Minibinder design against a bacterial ketosteroid isomerase-like protein

The target is a ketosteroid isomerase-like protein from bacteria.

Target sequence: MTSEQSRDLVRRAWRSFSSRDADTIAAFFTADAEWLAPAGNATATALGGPSHMVGRDAITRFLAVDFHRLFVADVSLDFRGFYADGDVVVVEETMTATPAGGGSYRNDYCFVFELRDGRIHRVREYLDTAAGHRMLGGSAPAQPVTRERSGPPPRPAAPA

Starting binder sequence: MKFTPEQKKALKQIEKIVEKILGGNYSPEEKIKLLDEIEKIAEEYGIENLDKAIFILVKAYKKR

Modelled complex:
Amino acid sequence: MTSEQSRDLVRRAWRSFSSRDADTIAAFFTADAEWLAPAGNATATALGGPSHMVGRDAITRFLAVDFHRLFVADVSLDFRGFYADGDVVVVEETMTATPAGGGSYRNDYCFVFELRDGRIHRVREYLDTAAGHRMLGGSAPAQPVTRERSGPPPRPAAPA
Amino acid sequence: MKFTPEQKKALKQIEKIVEKILGGNYSPEEKIKLLDEIEKIAEEYGIENLDKAIFILVKAYKKR
């Protein structure tokens, strides 16, 4: 795909995440797509789910259902940019939301989308895991200071 | 956030499209076109924070 086509596809996919419609969300992913978030992140810990989702069905369930079990209200996205180079799209965004445990949640995200055959095949998610753990944490295990702190934020269904 | 009368009408159009996506018997391709229509309406009327508006509309629909 051209860079412009790739950027447009990812922007449209992000909009489908907002709809929470499973059929529409699923249509943007390859059957064997993967979504990679930091291991031990606070969202995965809070939901009792994986940080590395394998397959379209797992990704769709997270985006349509599980995300909203944790981020229950006031989800707002501020997209800083969509940057494409061929079949790769990088997205920067800030999400704010009200989590199920109360208080407020805010994090800056960077996502790397890899496309295949006009669909999303891989997403690598990067974020401030320390911030995620501080705002969602409570039962997460203590982590070494280096990079094993619990608490990456959720998959950004919210940026839809 | 304060919307103009035209923006309020646009949001009502968007609400109806959200209801079609969530409750209608449309194919995924047709639902994607409906989402594209929402995007066009939002761009035409300068609707900011569209994702927030959609989340509110979806939450209201699923509460039924």

All structures and outcomes here come from computational prediction, and none has been tested in the laboratory.

The first mutant carries L50E/F55Y in the binder's third helix, and its predicted binding is far weaker than that of the parent sequence, meaning the best design so far. In the parent, L50 lies against the target's R15, and F55 rests on target residues S18, H68 and V75. Both edits make a nonpolar contact more polar, but the mutant cannot be placed reliably on the target, and neither edit can be singled out.

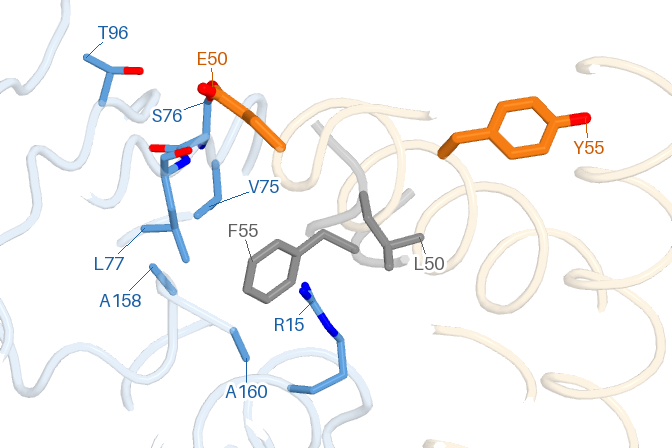
L50E/F55Y laid onto the parent's pose near target R15, V75, S76 and L77, with old side chains gray, new ones orange and target residues blue. Here and below, any dashes link polar atoms that lie close in one sampled model; the discussion ignores those that don't recur across predictions.

With D36E/N49Q, predicted affinity is essentially unchanged. In the binder's second helix, the longer E36 keeps the aspartate's salt bridge to target R12 and also leans against that arginine. The binder's loop residue N49 only grazes target S76, and Q49 has no lasting contact. Binder E39 meanwhile trades a salt bridge with target R11 for one with R12. Either acid seems acceptable at position 36, and the parent sequence stays.

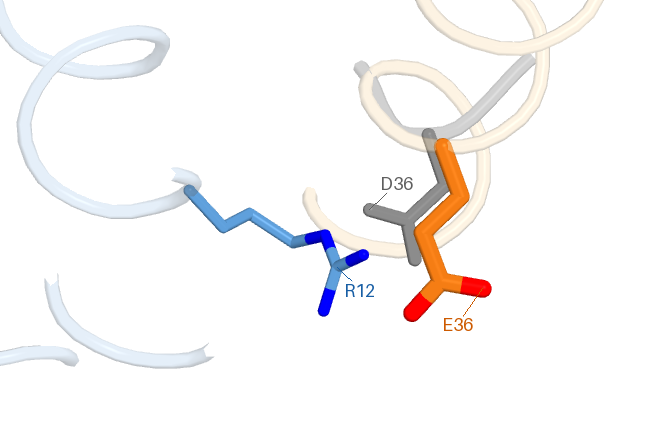
D36E beside target R12.

D51S, in the third helix, is predicted to impair binding severely. The parent's D51 forms a salt bridge with target R15, hydrogen bonds to S18 and touches L77. Serine holds none of these, and the binder settles into a different pose. The carboxylate probably helps fix this helix in place, a job for which a short, neutral side chain lacks both reach and charge.

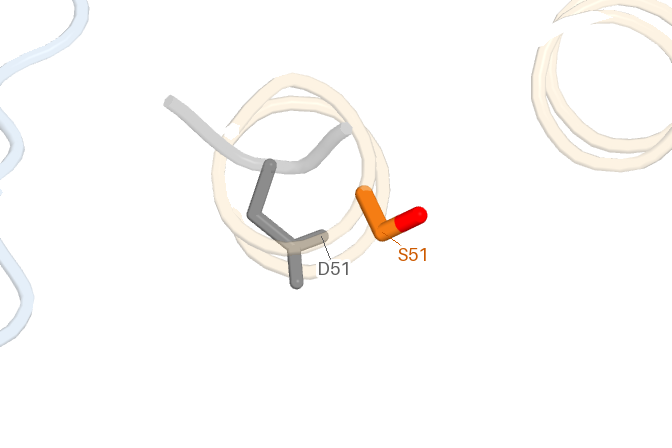
D51S with the parent binder laid onto the new pose, where no target residue is close enough to be drawn.

L50E on its own sends computed binding sharply down. A glutamate might seem a natural partner for target R15, which the leucine lies against, yet no dependable complex emerges. The contacts do not explain why, but the result shows that L50E can upset this parent without F55Y.

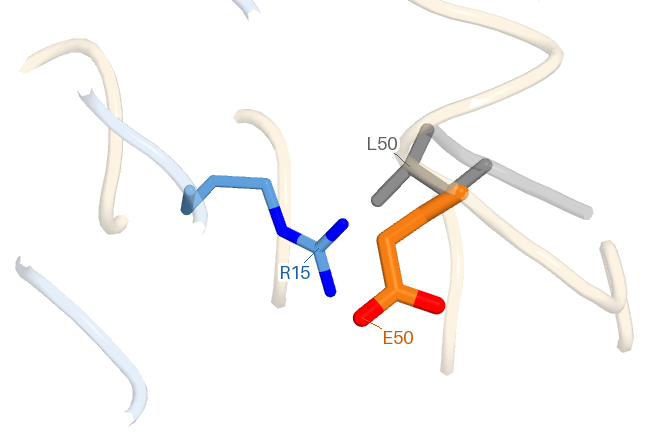
L50E laid onto the parent's pose next to target R15.

For I21L, in the binder's first helix, predicted affinity is much lower. The isoleucine sits against D21 in a target loop, whereas the leucine mutant has no well-defined position on the target. The two side chains match in size and hydrophobicity, so shape may be what matters, since leucine branches farther from the backbone. The edit is dropped.

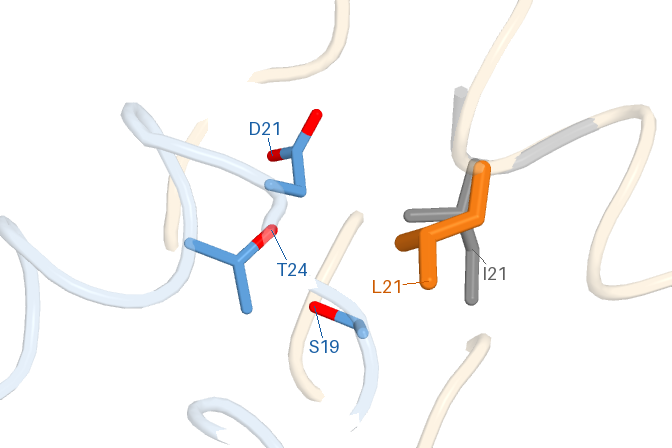
I21L laid onto the parent's pose near target S19, D21 and T24.

The next mutant is K9E/I54L, and predicted binding is stronger. Position 9, in the first helix, makes no persistent contact with the target as either lysine or glutamate. In the third helix, I54 touches target S18, while L54 reaches both S18 and R15. That wider contact is a plausible source of the gain, although the charge reversal at position 9 could contribute from a distance. Both edits enter the parent sequence.

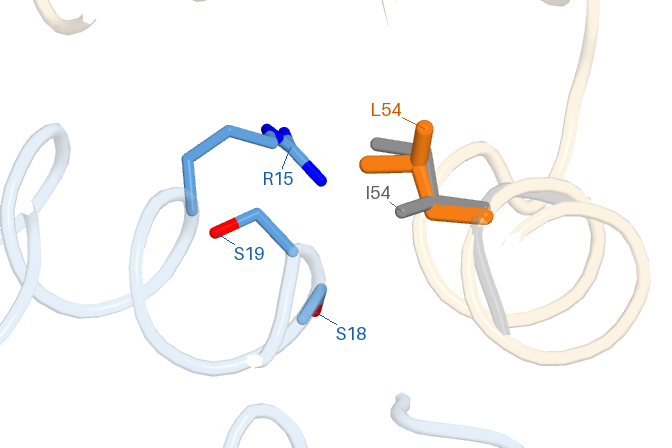
I54L among target R15, S18 and S19.

On this new parent, P5E/L50E/K52E greatly decreases predicted affinity. Binder P5, in the first helix, has no regular target contact, L50 lies against target R15, and K52 brushes target V75 and S76 from the third helix. The mutant is considerably more acidic and its placement is uncertain, so the loss cannot be traced to one edit.

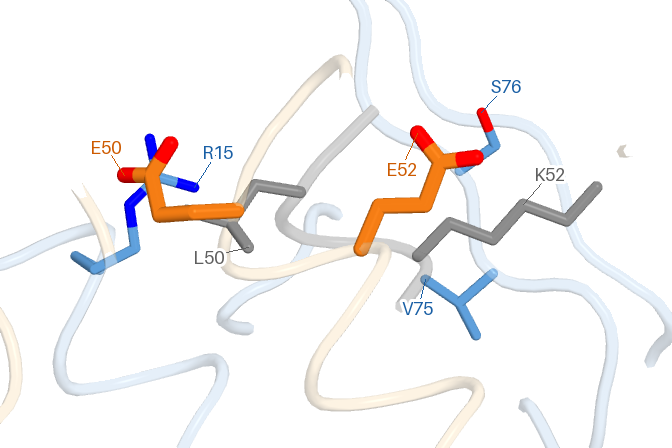
L50E and K52E laid onto the parent's pose near target R15, V75 and S76.

K31N/L50E also gives far weaker predicted binding. K31, in the binder's second helix, lies against target D21 and forms salt bridges with D21 and D23, which a neutral asparagine cannot do. That could be costly, but no reliable pose is found, and the presence of L50E keeps this mutant from being a clean test of K31.

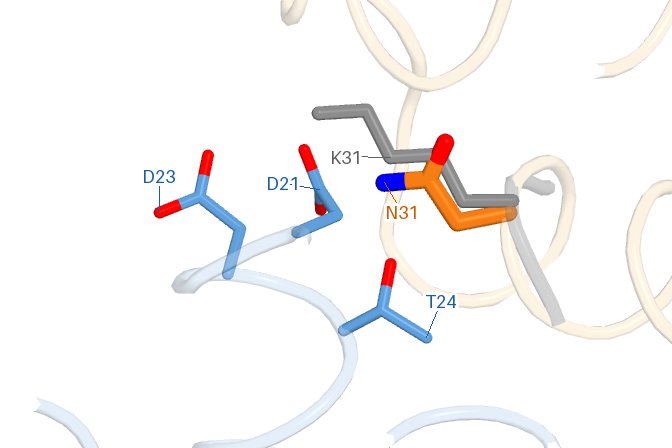
K31N laid onto the parent's pose near target D21, D23 and T24.

With K52E alone, computed binding goes down. Lysine and glutamate both just skim target V75 and S76, so the contacts offer no explanation. The parent sequence keeps its lysine.

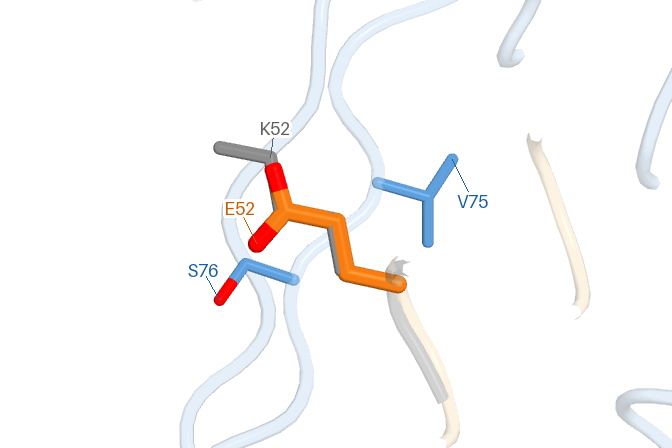
K52E beside target V75 and S76.

L50E is tried singly again, now on the parent containing K9E/I54L, and predicted affinity decreases steeply. In place of the leucine's contact with target R15, there is once more no trustworthy arrangement of the two chains. The edits at positions 9 and 54 are not enough to accommodate this glutamate.

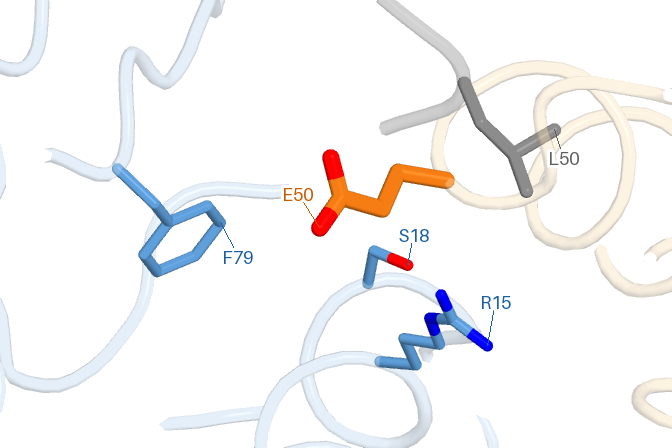
L50E near target R15, S18 and F79.

The pair L50E/K52E is predicted to impair binding heavily. The parent touches target R15 through L50 and, lightly, V75 and S76 through K52, while the mutant has no settled pose. Each edit is unfavorable alone on this parent, and neither compensates for the other.

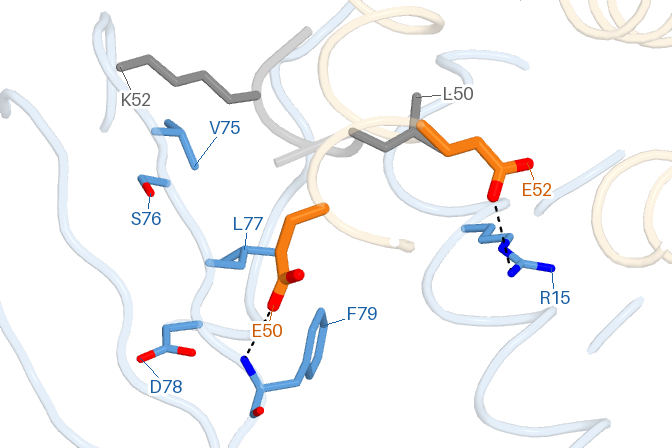
L50E and K52E near target R15, V75, S76 and L77.

For I21K/L22M/I32L, predicted affinity is far lower. Binder I21 and L22 both rest against target D21, and I32, in the second helix, meets target F28. A lysine could in principle pair with the aspartate, but the mutant is not docked with any certainty. Disturbing several neighboring nonpolar contacts at once may be too much, though their separate effects are unknown.

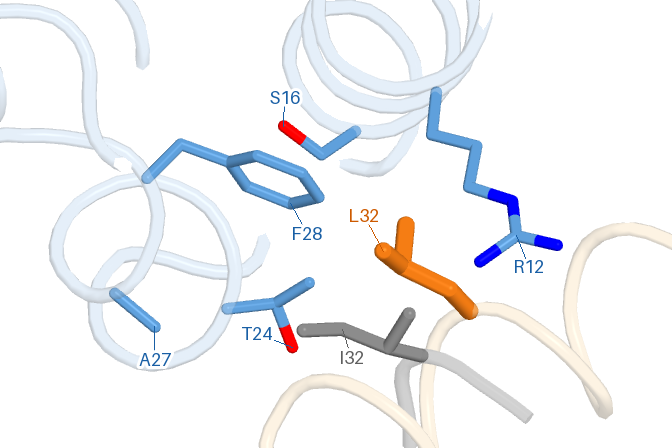
I32L near target S16, T24, A27 and F28.

With L50E/K52E/K59E, all in the third helix, predicted affinity increases. E50 forms salt bridges with target R11 and R15, and E52 lies against target S76 and hydrogen bonds to it. E59 gives up the lysine's hydrogen bond to the backbone of target V72 and gains nothing in its place. Elsewhere, binder K31 and I32 now touch target T24, and L35 adds contact with R15. Binder E39 loses its salt bridge to target R11, D51 loses its bridge to R15, and L54 no longer reaches R15.

This mutant differs from L50E/K52E only by K59E, so that edit makes the difference in this background, even though E59 does not itself engage the target. Perhaps releasing the hydrogen bond lets the helix shift until E50 meets the arginines, or perhaps the lower net charge suits this basic surface. All three edits are carried into the parent sequence.

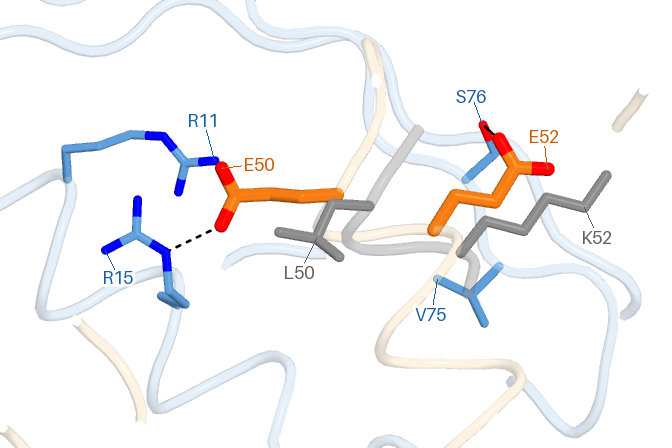
L50E and K52E with target R11, R15, V75 and S76.

F55N makes predicted binding weaker. In the current parent, the phenylalanine ring spans target S18, H68, V75 and L77, whereas asparagine reaches only V75. Binder D51 also loses its close packing with target S18. A small polar side chain probably leaves this partly hydrophobic patch poorly covered, and F55 stays.

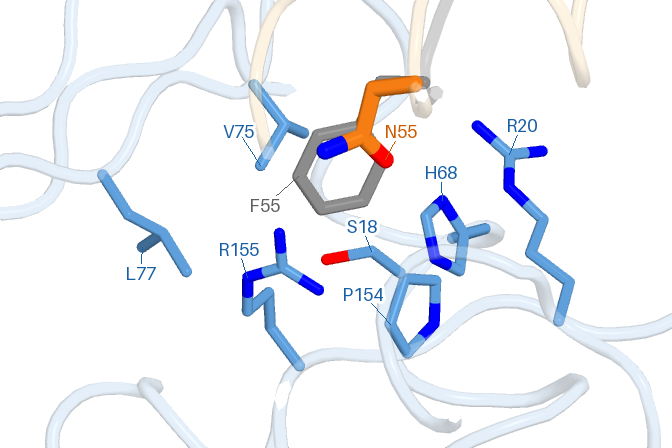
F55N among target S18, H68, V75 and L77.

Computed binding goes far down with E39K/E50R. In the parent, E39 in the second helix lies against target R15, and E50 is salt bridged to R11 and R15. The mutant cannot be positioned reliably. Both edits put positive charge beside the target's arginines, so repulsion and the loss of the E50 bridges are likely causes, though the edits are not tested apart.

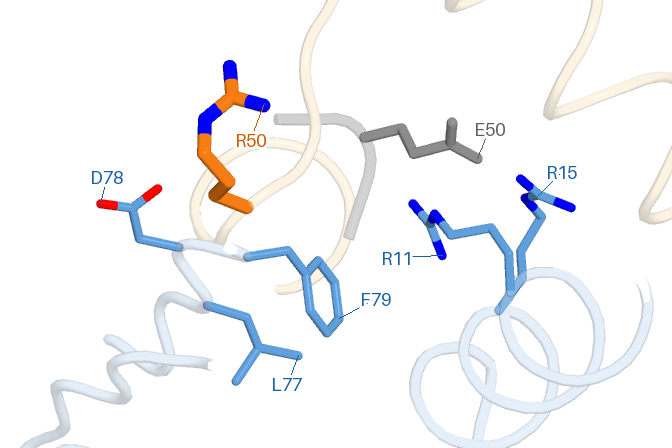
E50R laid onto the parent's pose near target R11, R15 and L77.

I21V is predicted to improve binding. Valine keeps the isoleucine's contact with target D21, and binder L35 gains contact with target S19. Binder K31 no longer lies snugly against target D21, E39 leaves R15, and E52 loses its hydrogen bond to S76, so the contacts alone do not account for the gain. Read alongside I21L, the result suggests that this position prefers a compact side chain branched at the beta carbon, although the two edits are made on different parents. V21 joins the parent sequence.

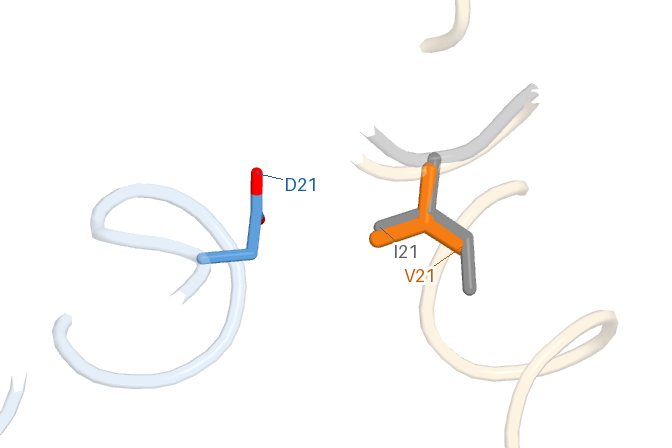
I21V against target D21.

With L22Y/D51N, predicted affinity is much lower. Y22, in the first helix, keeps the leucine's contact with target D21 and adds hydrogen bonds to the backbone of target S19, R20 and D21. In the parent, binder D51 is salt bridged to target R11 and hydrogen bonded to S18, but N51 only hovers near R15, S18, L77 and F79. Binder E50 also loses its bridge to target R11, while E52 regains its hydrogen bond to S76. Given the D51S result, losing the carboxylate is the likelier cause, but the tyrosine is not tested alone. Neither edit is kept.

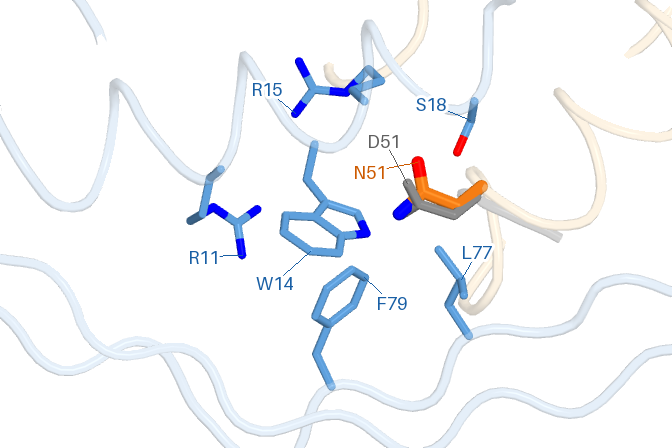
D51N near target R11, R15, S18, L77 and F79.

The best design overall carries K9E/I21V/L50E/K52E/I54L/K59E. Its predicted binding is far stronger than that of the starting binder, and its interface is modelled with confidence.

Final binder sequence: MKFTPEQKEALKQIEKIVEKVLGGNYSPEEKIKLLDEIEKIAEEYGIENEDEALFILVEAYKKR

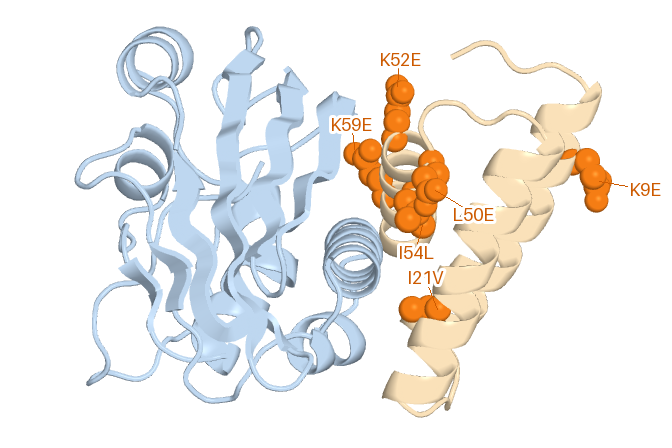
The final complex, with the target pale blue, the binder pale orange and the side chains that differ from the start shown as orange spheres.

For this target, the predictions favor acidic side chains facing the helix that bears R11, R12 and R15. Binder position 51 is best left as aspartate, which pairs with target R11 and hydrogen bonds to S18 in the final model. Position 36 can meet target R12 with either aspartate or glutamate. Glutamate at position 50 bridges target R11 and R15, but it is favorable only in the company of K52E and K59E, so those edits are best transferred as a set.

Around these charges, the predictions favor close nonpolar contacts: a large ring at binder position 55 over target S18, H68, V75 and L77, leucine at 54 against S18, and a small beta-branched residue at 21 against D21. The final model also uses binder L22 against target D21, I32 against T24 and F28, L35 along R15, S16, S19 and T24, and V58 against S19 and R20. Binder K31 supplies a positive partner for the target's D21 and D23. These supporting positions are not varied singly, so their preferences are less certain.

The predictions argue against neutralizing binder D51, replacing F55 with a small polar residue, putting leucine at 21, or making 39 and 50 both basic. They also argue against judging an edit apart from its neighbors, since a glutamate beside the target's arginines is highly unfavorable in several backgrounds and becomes part of the best design in another.